Reshaping a nanobody interface against ribonuclease VapC

The target is ribonuclease VapC from Opitutaceae, a member of a family best known from bacterial toxin-antitoxin systems. The site is a mostly helical surface, with a hydrophobic patch bordered by polar and charged side chains. Every structure and outcome here is computed, so a prediction and not an assay decides how each variant fares.

Target sequence: MLFDSEFIIRLAGQGGKPWQRRALAFIDANLDAPLYTSRICWTEFAEGCDSPAEVAAALDMFTVLEIDERVAWHASRIGRLLKGRGLHIGDNDIWIAATALAHALPLVSNNAKHFTRVPGLELRAY

Starting nanobody sequence: QVQLVESGGGSVQAGGSLRLSCAASGSISSIRIMAWFRQAPGKGREGVAVIAGWKLYADAVKGRFTISQDNAKNTLYLQMNSLKPEDTAMYYCAAGTAGLAETYGDDPKAYAYWGQGTQVTVSS

The two are predicted to dock like this:
């Protein structure tokens, strides 16, 4: 499963104990699933960090998926579709969704408002 | 039946490092959570670090200790850096079937299996 930056922030405890407990409960229910995130989510989490070493420690158990040609192709298709429908999601959310689609991974996020606009994206709330 | 065997304890000067190991054997497929606990003389047993789908640390050891595991070898590790005299304790490996959300992994009652312990002594 691919996890967005807000999930990671909450899992790290930075959103308070109730949200951390919800993130931990989601992990507990999905122990066999590898933990993925996008380089975009890495960047968003890093905005609150003082060094790359701090980011590496916080994301120790995650595999960070990079933006390559496959991801870029998916991002172009999402952008084209949304523009044609007069819909908007943030640029970072386009890249996060594209990463999930390129790797055929469910996206774990509570941002249903934006991500339900992306066809074919399996969205998991927590 | 799960068996846990700790090793790597010893004596070290303050500021030094030690690496603890815990070898797990037996019916380990049901284990969901592993942890390190410690007990200083005259004190209760306290959680140090826990690993399951995620890692959590006691505040006193954050930034100094690192929990990790090698699933291929069924071994749990605790890397202890910048050791202080306050870290002097018997260190225990524990394993259980609970999740992190229930107790944040620091309740001894969540763990069915325990090692014999390995002594860590930090002199000033």
């Amino acid at each position: 499963m691919l996890f967005d930056s807000e999930f990671i922030i909450r899992l790290a405890g930075q959103g308070g104990k109730p949200w951390q407990r919800r993130a931990l409960a989601f992990i507990d229910a999905n122990l066999d699933a590898p933990l993925y995130t996008s380089r975009i989510c890495w960047t968003e989490f890093a905005e609150g960090c003082d060094s790359p070493a701090e980011v590496a420690a916080a994301l120790d158990m995650f595999t960070v998926l990079e933006i390559d040609e496959r991801v870029a192709w998916h991002a172009s298709r999402i952008g084209r579709l949304l523009k044609g429908r007069g819909l908007h999601i943030g640029d970072n959310d386009i890249w996060i969704a594209a990463t999930a689609l390129a790797h055929a991974l469910p996206l774990v996020s509570n941002n249903a408002k934006h991500f339900t606009r992306v066809p074919g994206l399996e969205l998991r709330a927590y | 039946q799960v068996q846990l065997v700790e090793s790597g304890g010893g004596s070290v000067q303050a500021g030094g490092s030690l690496r603890l190991s815990c070898a797990a054997s037996g019916s380990i497929s049901s284990i969901r959570i592993m942890a390190w606990f410690r007990q200083a003389p005259g004190k209760g047993r306290e959680g140090v670090a826990v690993i399951a789908g995620w890692k959590l640390y006691a505040d006193a050891v954050k930034g100094r200790f690192t929990i990790s595991q090698d699933n291929a070898k069924n071994t749990l590790y605790l890397q202890m850096n910048s050791l202080k005299p306050e870290d002097t304790a018997m260190y225990y490996c524990a394993a259980g079937t609970a999740g992190l959300a229930e107790t944040y992994g620091d309740d001894p009652k969540a763990y069915a299996y325990w090692g014999q312990g390995t002594q860590v002594t930090v002199s000033s």

Residues are numbered sequentially along each chain, not by an antibody scheme. On the target, helices supply L11, A12, K17, Q20, R21, L24, A25, I27, D28 and A58, a strand supplies L35, and loops supply L31, D60, M61 and F62.

The nanobody meets this site with its three binding loops, or CDRs. R32 in CDR1 reaches target D28 and L31. In CDR2, W54 lies on the hydrophobic patch and K55 pairs with target D60. In CDR3, L100, A101 and Y104 line the target's helical stretch from K17 to D28. Each variant is built from and compared with the working design, the best so far, which at first is the starting sequence.

R32H + G53N + L56K on the target: a probable impairment, and a large one. In the working design, binder R32 hydrogen-bonds to the backbone of target D28 and rests against target L31. In CDR2, G53 grazes target I27, L31, L35 and M61, and L56 grazes target Q20 and L24. The variant has no reliable predicted placement, so its contacts cannot be read. Histidine may be too short for the arginine's bond, and asparagine may crowd the space beside the patch, but no substitution can be blamed alone. None is kept.

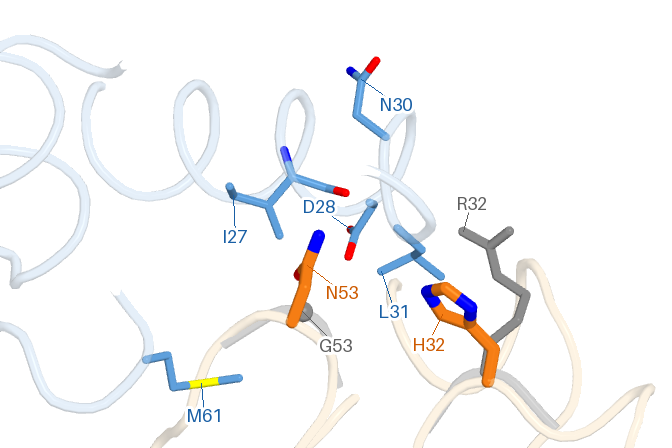
R32H + G53N laid onto the earlier pose, with old side chains gray, new ones orange and target I27, D28, N30, L31 and M61 blue. In every panel, a dashed line is a polar contact in that particular model; the discussion ignores those that don't recur across predictions.

A substitution is made in the binder: Y104L. The predicted outcome for binding is a steep decline. The CDR3 tyrosine hydrogen-bonds to the backbone of target K17 while leaning on target Q20 and L24. Leucine is hydrophobic but has neither ring nor hydroxyl, and the variant finds no convincing position. Those features may help to seat this version of the binder, and the tyrosine stays.

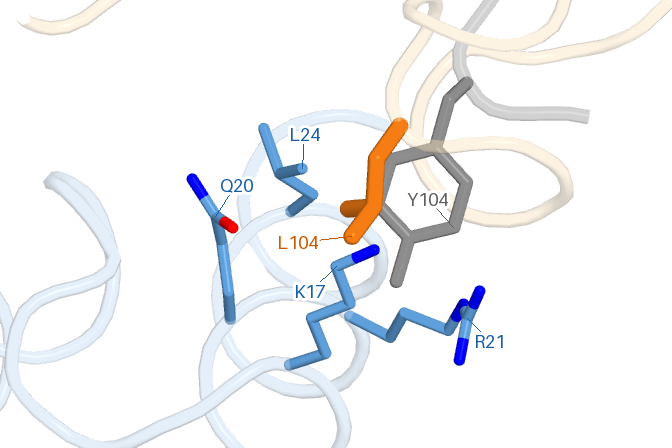
Y104L beside target K17, Q20, R21 and L24.

R32K + G99S + A101S: a worse binder, by prediction. Lysine keeps the charge of binder R32 but lacks the guanidinium group that can reach the target D28 backbone. In CDR3, G99 only brushes target D28, while A101 sits against target L24 and A25 and bonds through its backbone to target R21 and D28. Serines could crowd this close approach or put a hydroxyl against nonpolar surface. With an uncertain pose the cause stays open, and the variant is dropped.

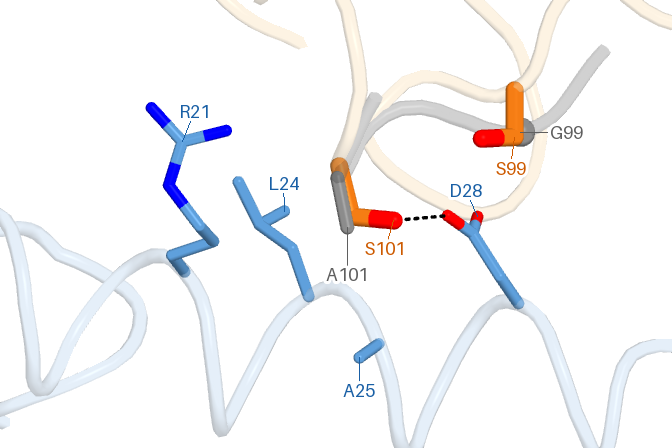
G99S + A101S beside target R21, L24, A25 and D28.

Y104I on the target: a strong impairment is predicted. Like leucine, isoleucine cannot replace the tyrosine's hydrogen bond to the target K17 backbone. Whether it still covers target Q20 and L24 is unknown, because the complex is not modelled with confidence. In this setting an aliphatic side chain seems not to be enough, and the working design is unchanged.

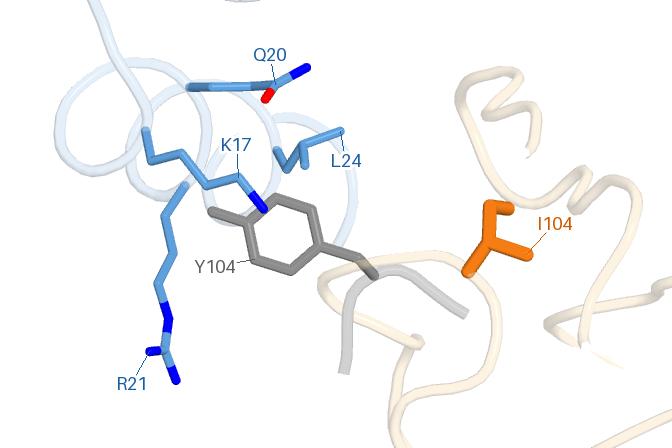
Y104I laid onto the earlier pose, with target K17, Q20, R21 and L24.

The binder next receives L100S. The computed outcome is a sharp decline in binding. L100 in CDR3 presses its side chain against target L24 and bonds through its backbone to target D28. Serine could in principle keep the backbone bond, but it is small and polar, and no dependable pose emerges. The hydrophobic contact probably helps hold the loop in place, and the leucine is retained.

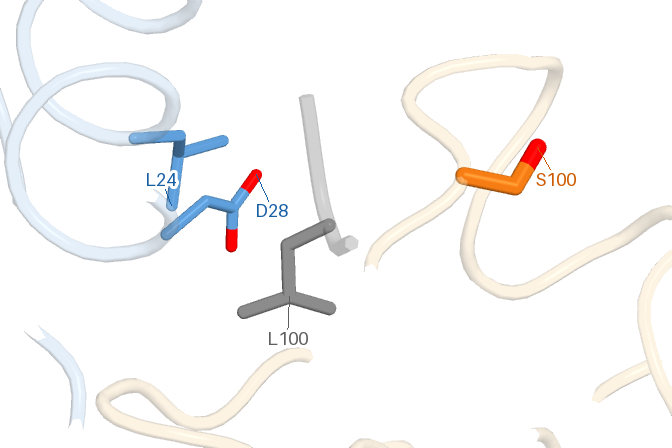
L100S laid onto the earlier pose, with target L24 and D28.

R32L + L56A + L100N: a much worse binder, as modelled. Leucine at binder position 32 has no side-chain donor for the target D28 backbone, and alanine at 56 shortens a residue that just reaches target Q20 and L24. Asparagine at 100 offers target L24 a polar amide in place of hydrocarbon. The new contacts are unresolved. The result agrees with L100S, though any of the substitutions could contribute, and all are discarded.

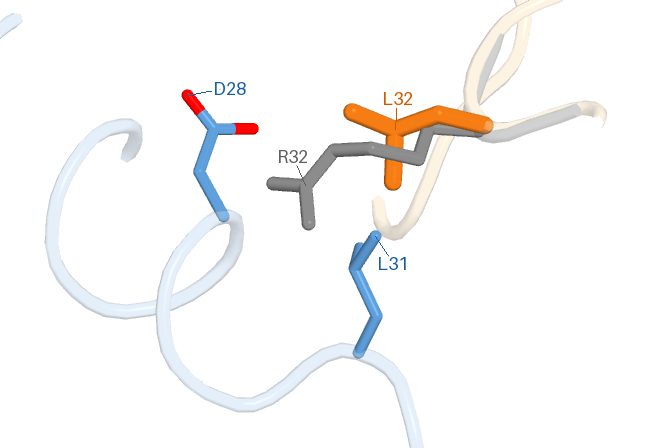
R32L laid onto the earlier pose, with target D28 and L31.

R32M + K55Y + Y104D on the target: probably a severe impairment. Each substitution removes a polar group that the working design uses: R32 bonds to the target D28 backbone, K55 forms a salt bridge with target D60 while lying on target M61, and Y104 bonds to the target K17 backbone. Aspartate would also bring a charge near target L24. The variant cannot be placed reliably, so these possible costs cannot be separated, and it is set aside.

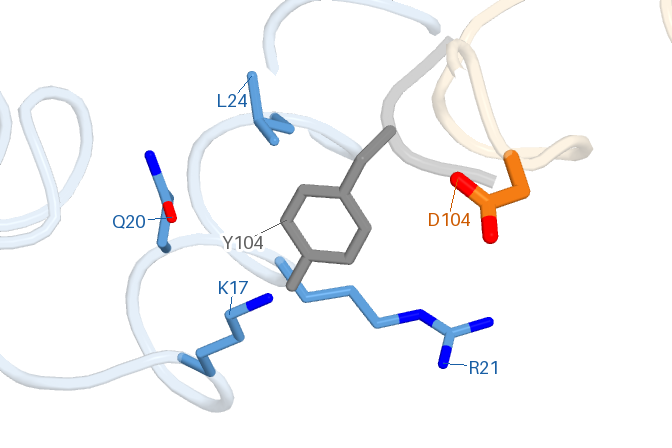
Y104D laid onto the earlier pose, with target K17, Q20, R21 and L24.

A single substitution follows: Y104R. Binding is expected to fall a long way. Arginine is long and can donate hydrogen bonds, so it might seem able to reach the target K17 backbone as tyrosine does. However, target K17 and R21 already make this edge of the site positive. Repulsion and the loss of the ring are plausible costs, although there is no trustworthy pose to confirm either. The substitution is not adopted.

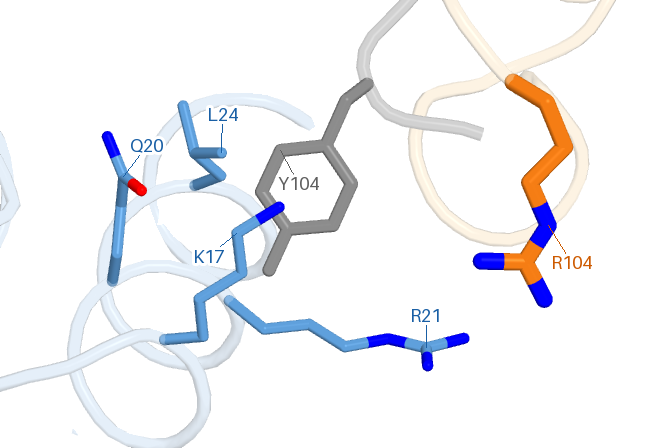
Y104R laid onto the earlier pose, with target K17, Q20, R21 and L24.

L100M: little or no change in predicted binding. Methionine does what leucine does, lying against target L24 while its backbone bonds to target D28. Set beside the serine result, this suggests that binder position 100 is served by a hydrophobic side chain of about leucine's size. With no clear gain, the working design keeps leucine.

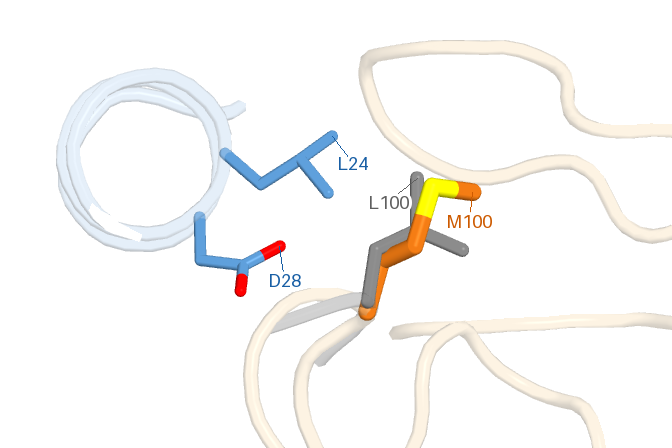
L100M beside target L24 and D28.

A52M + G99H + L100I on the target: a large predicted impairment. A52 in CDR2 lightly touches target M61, as G99 in CDR3 does target D28, and both become far bulkier. Isoleucine at 100 stays hydrophobic but branches next to the backbone, which could alter its fit on target L24. Crowding is a reasonable guess, but the pose is unsettled and no substitution is isolated. None carries forward.

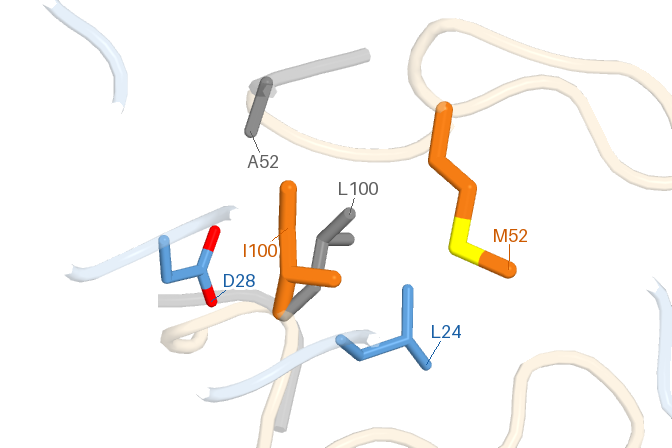
A52M + L100I, with target L24 and D28.

The binder is altered in CDR2: W54Y. The predicted outcome for binding is a large improvement. Tryptophan contacts target L11, L24, L35, M61 and F62. Tyrosine keeps target L11, L24 and F62, gives up the packing on L35 and M61, and now both touches target A58 and hydrogen-bonds to its backbone. The likely lesson is that a smaller ring anchored by a well-placed hydroxyl can suit a hydrophobic patch better than a larger ring. This variant becomes the working design.

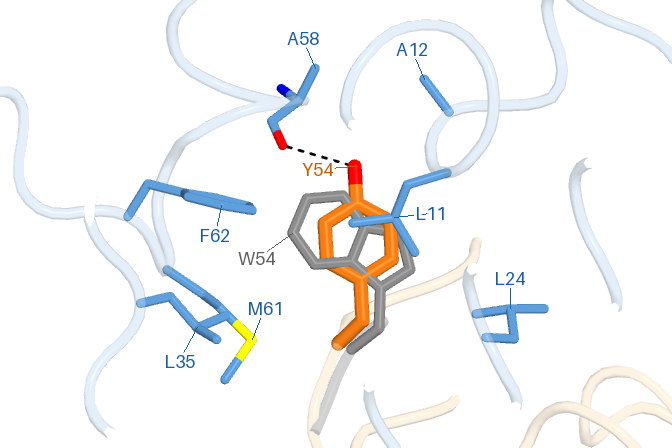
W54Y among target L11, A12, L24, L35, A58, M61 and F62.

Y104I, now alongside Y54: a far worse binder in the prediction. In the new working design, binder Y104 lies against target Q20, R21 and L24 and still bonds to the target K17 backbone. With isoleucine the complex again has no assured arrangement. The new CDR2 anchor evidently does not by itself make up for this substitution, which is left out.

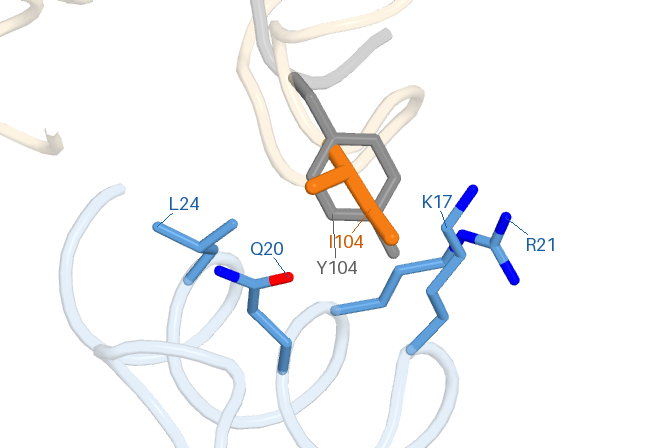
Y104I beside target K17, Q20, R21 and L24.

A52G + Y104I + A110K on the target: a probable impairment, again large. Glycine removes the methyl group of binder A52, which skims target L31 and M61, and isoleucine gives up the bond to target K17. A110 in CDR3 has no consistent target contact, so lysine there might act through loop shape or charge. The placement is too doubtful to tell, and the working design stands.

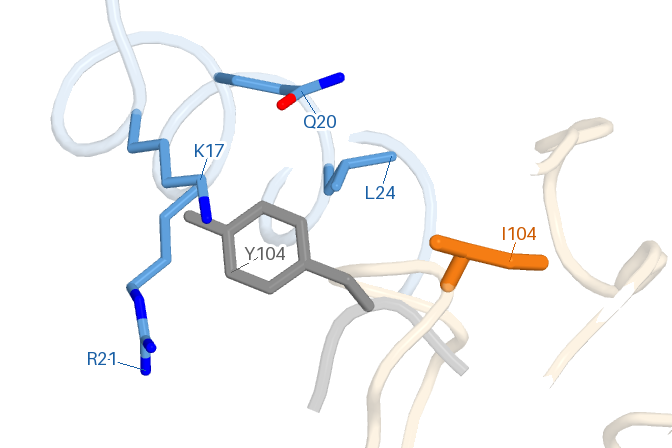
Y104I laid onto the earlier pose, with target K17, Q20, R21 and L24.

A substitution is made in CDR1: I33V. The computed outcome for binding is a steep decline. Neither isoleucine nor valine at this position keeps steady contact with the target, so the contacts do not explain the result. An indirect effect on how the loops are supported is possible. The isoleucine remains.

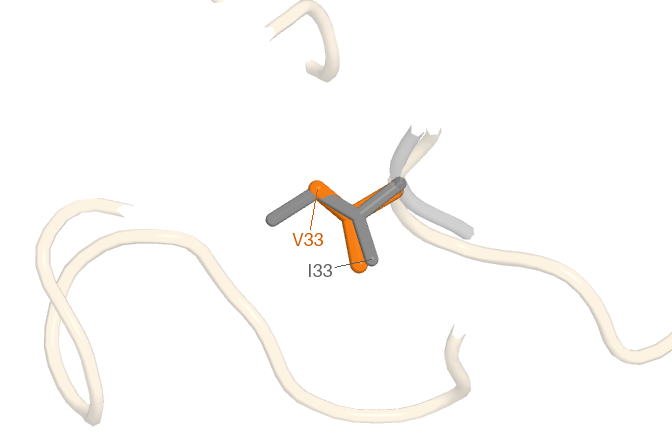
I33V, with no target residue close enough to be drawn.

I33V + A52G + Y104I: essentially no change in expected binding. Binder V33 has no lasting target contact, G52 brushes target M61 but no longer L31, and I104 rests on target R21 and L24, without the tyrosine's contacts to K17 and Q20. I33V and Y104I are each very costly alone, so these effects plainly do not add up. Glycine may let the binder settle differently, though it brings no such rescue alongside A110K. The variant is not carried forward.

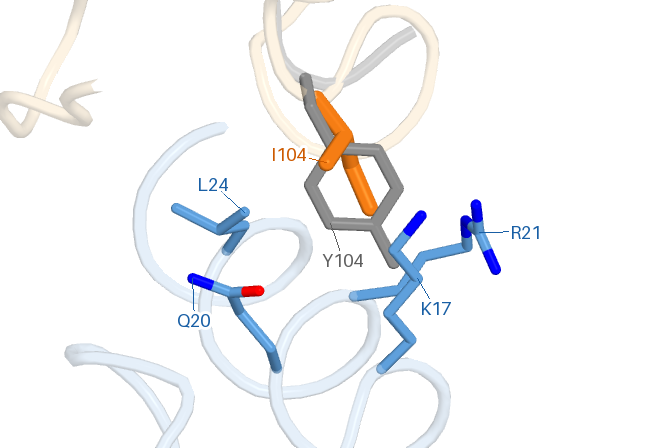
Y104I near target K17, Q20, R21 and L24.

A52G + T103V + Y104I on the target: probable improvement. Binder G52 again just reaches target M61. I104 lacks the bond to target K17 but this time covers target Q20, R21 and L24, as the tyrosine does. Position 103 in CDR3 makes no steady contact as threonine or valine, so any effect there is presumably on the loop itself. The contacts do not fully explain the gain, and the credit belongs to the combination. All three substitutions enter the working design.

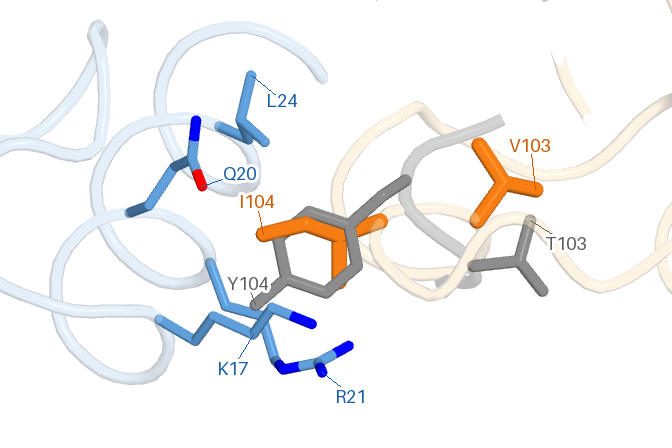
T103V + Y104I, with target K17, Q20, R21 and L24.

The binder then takes R32K + G53S + L100W. The predicted outcome is a large decline in binding. Binder K32 loses the arginine's bond to the target D28 backbone, while S53 gains a hydrogen bond to that aspartate. W100 keeps the leucine's contacts and also presses on target D28. Elsewhere, binder D106 gains a salt bridge with target K17, but binder A101 and I104 both lose their packing against target L24. The bulky tryptophan may lever CDR3 off the helix, although it is not tested alone. The new polar contacts apparently do not repay the losses, and the variant is rejected.

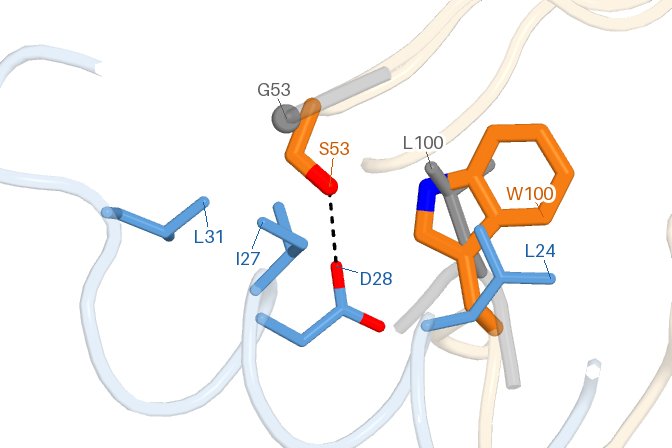
G53S + L100W, with target L24, I27, D28 and L31.

The best design overall carries A52G + W54Y + T103V + Y104I. It is predicted to bind far better than the starting nanobody, and its interface is modelled with confidence.

Final sequence: QVQLVESGGGSVQAGGSLRLSCAASGSISSIRIMAWFRQAPGKGREGVAVIGGYKLYADAVKGRFTISQDNAKNTLYLQMNSLKPEDTAMYYCAAGTAGLAEVIGDDPKAYAYWGQGTQVTVSS

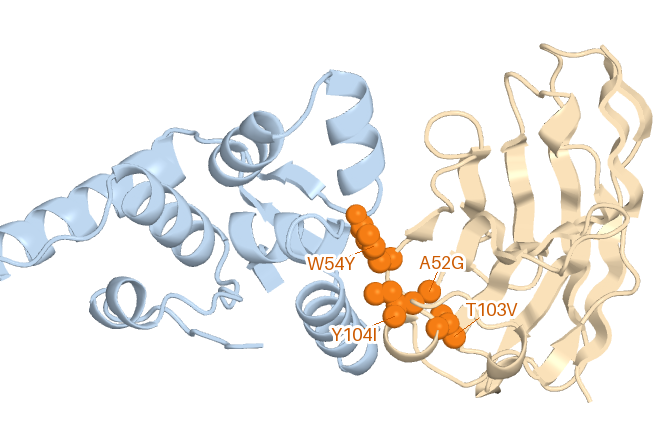
The whole final complex, with the target pale blue, the binder pale orange and the side chains that differ from the start as orange spheres.

The predictions favor a binder that surrounds target L24 with nonpolar contacts and secures them with hydrogen bonds. The clearest preference is for tyrosine over tryptophan at binder position 54, where the ring meets target L11, L24 and F62 and the hydroxyl can reach the target A58 backbone. Binder position 100 suits leucine or methionine. Next to it, the small A101 fits against target R21, L24 and A25, and the backbones of both positions bond to target D28. Binder R32 and K55 supply links to the target D28 backbone and to target D60, though neither is ever substituted alone. At binder position 104, tyrosine is the safer choice in isolation, while isoleucine is favored together with G52 and V103.

The predictions disfavor a small polar side chain at binder position 100, a charged one at 104, and I33V on its own. Less certainly, because the evidence comes from combinations, they also disfavor added bulk at binder positions 52, 53 and 99, and trading the packing of CDR3 on target L24 for extra polar contacts.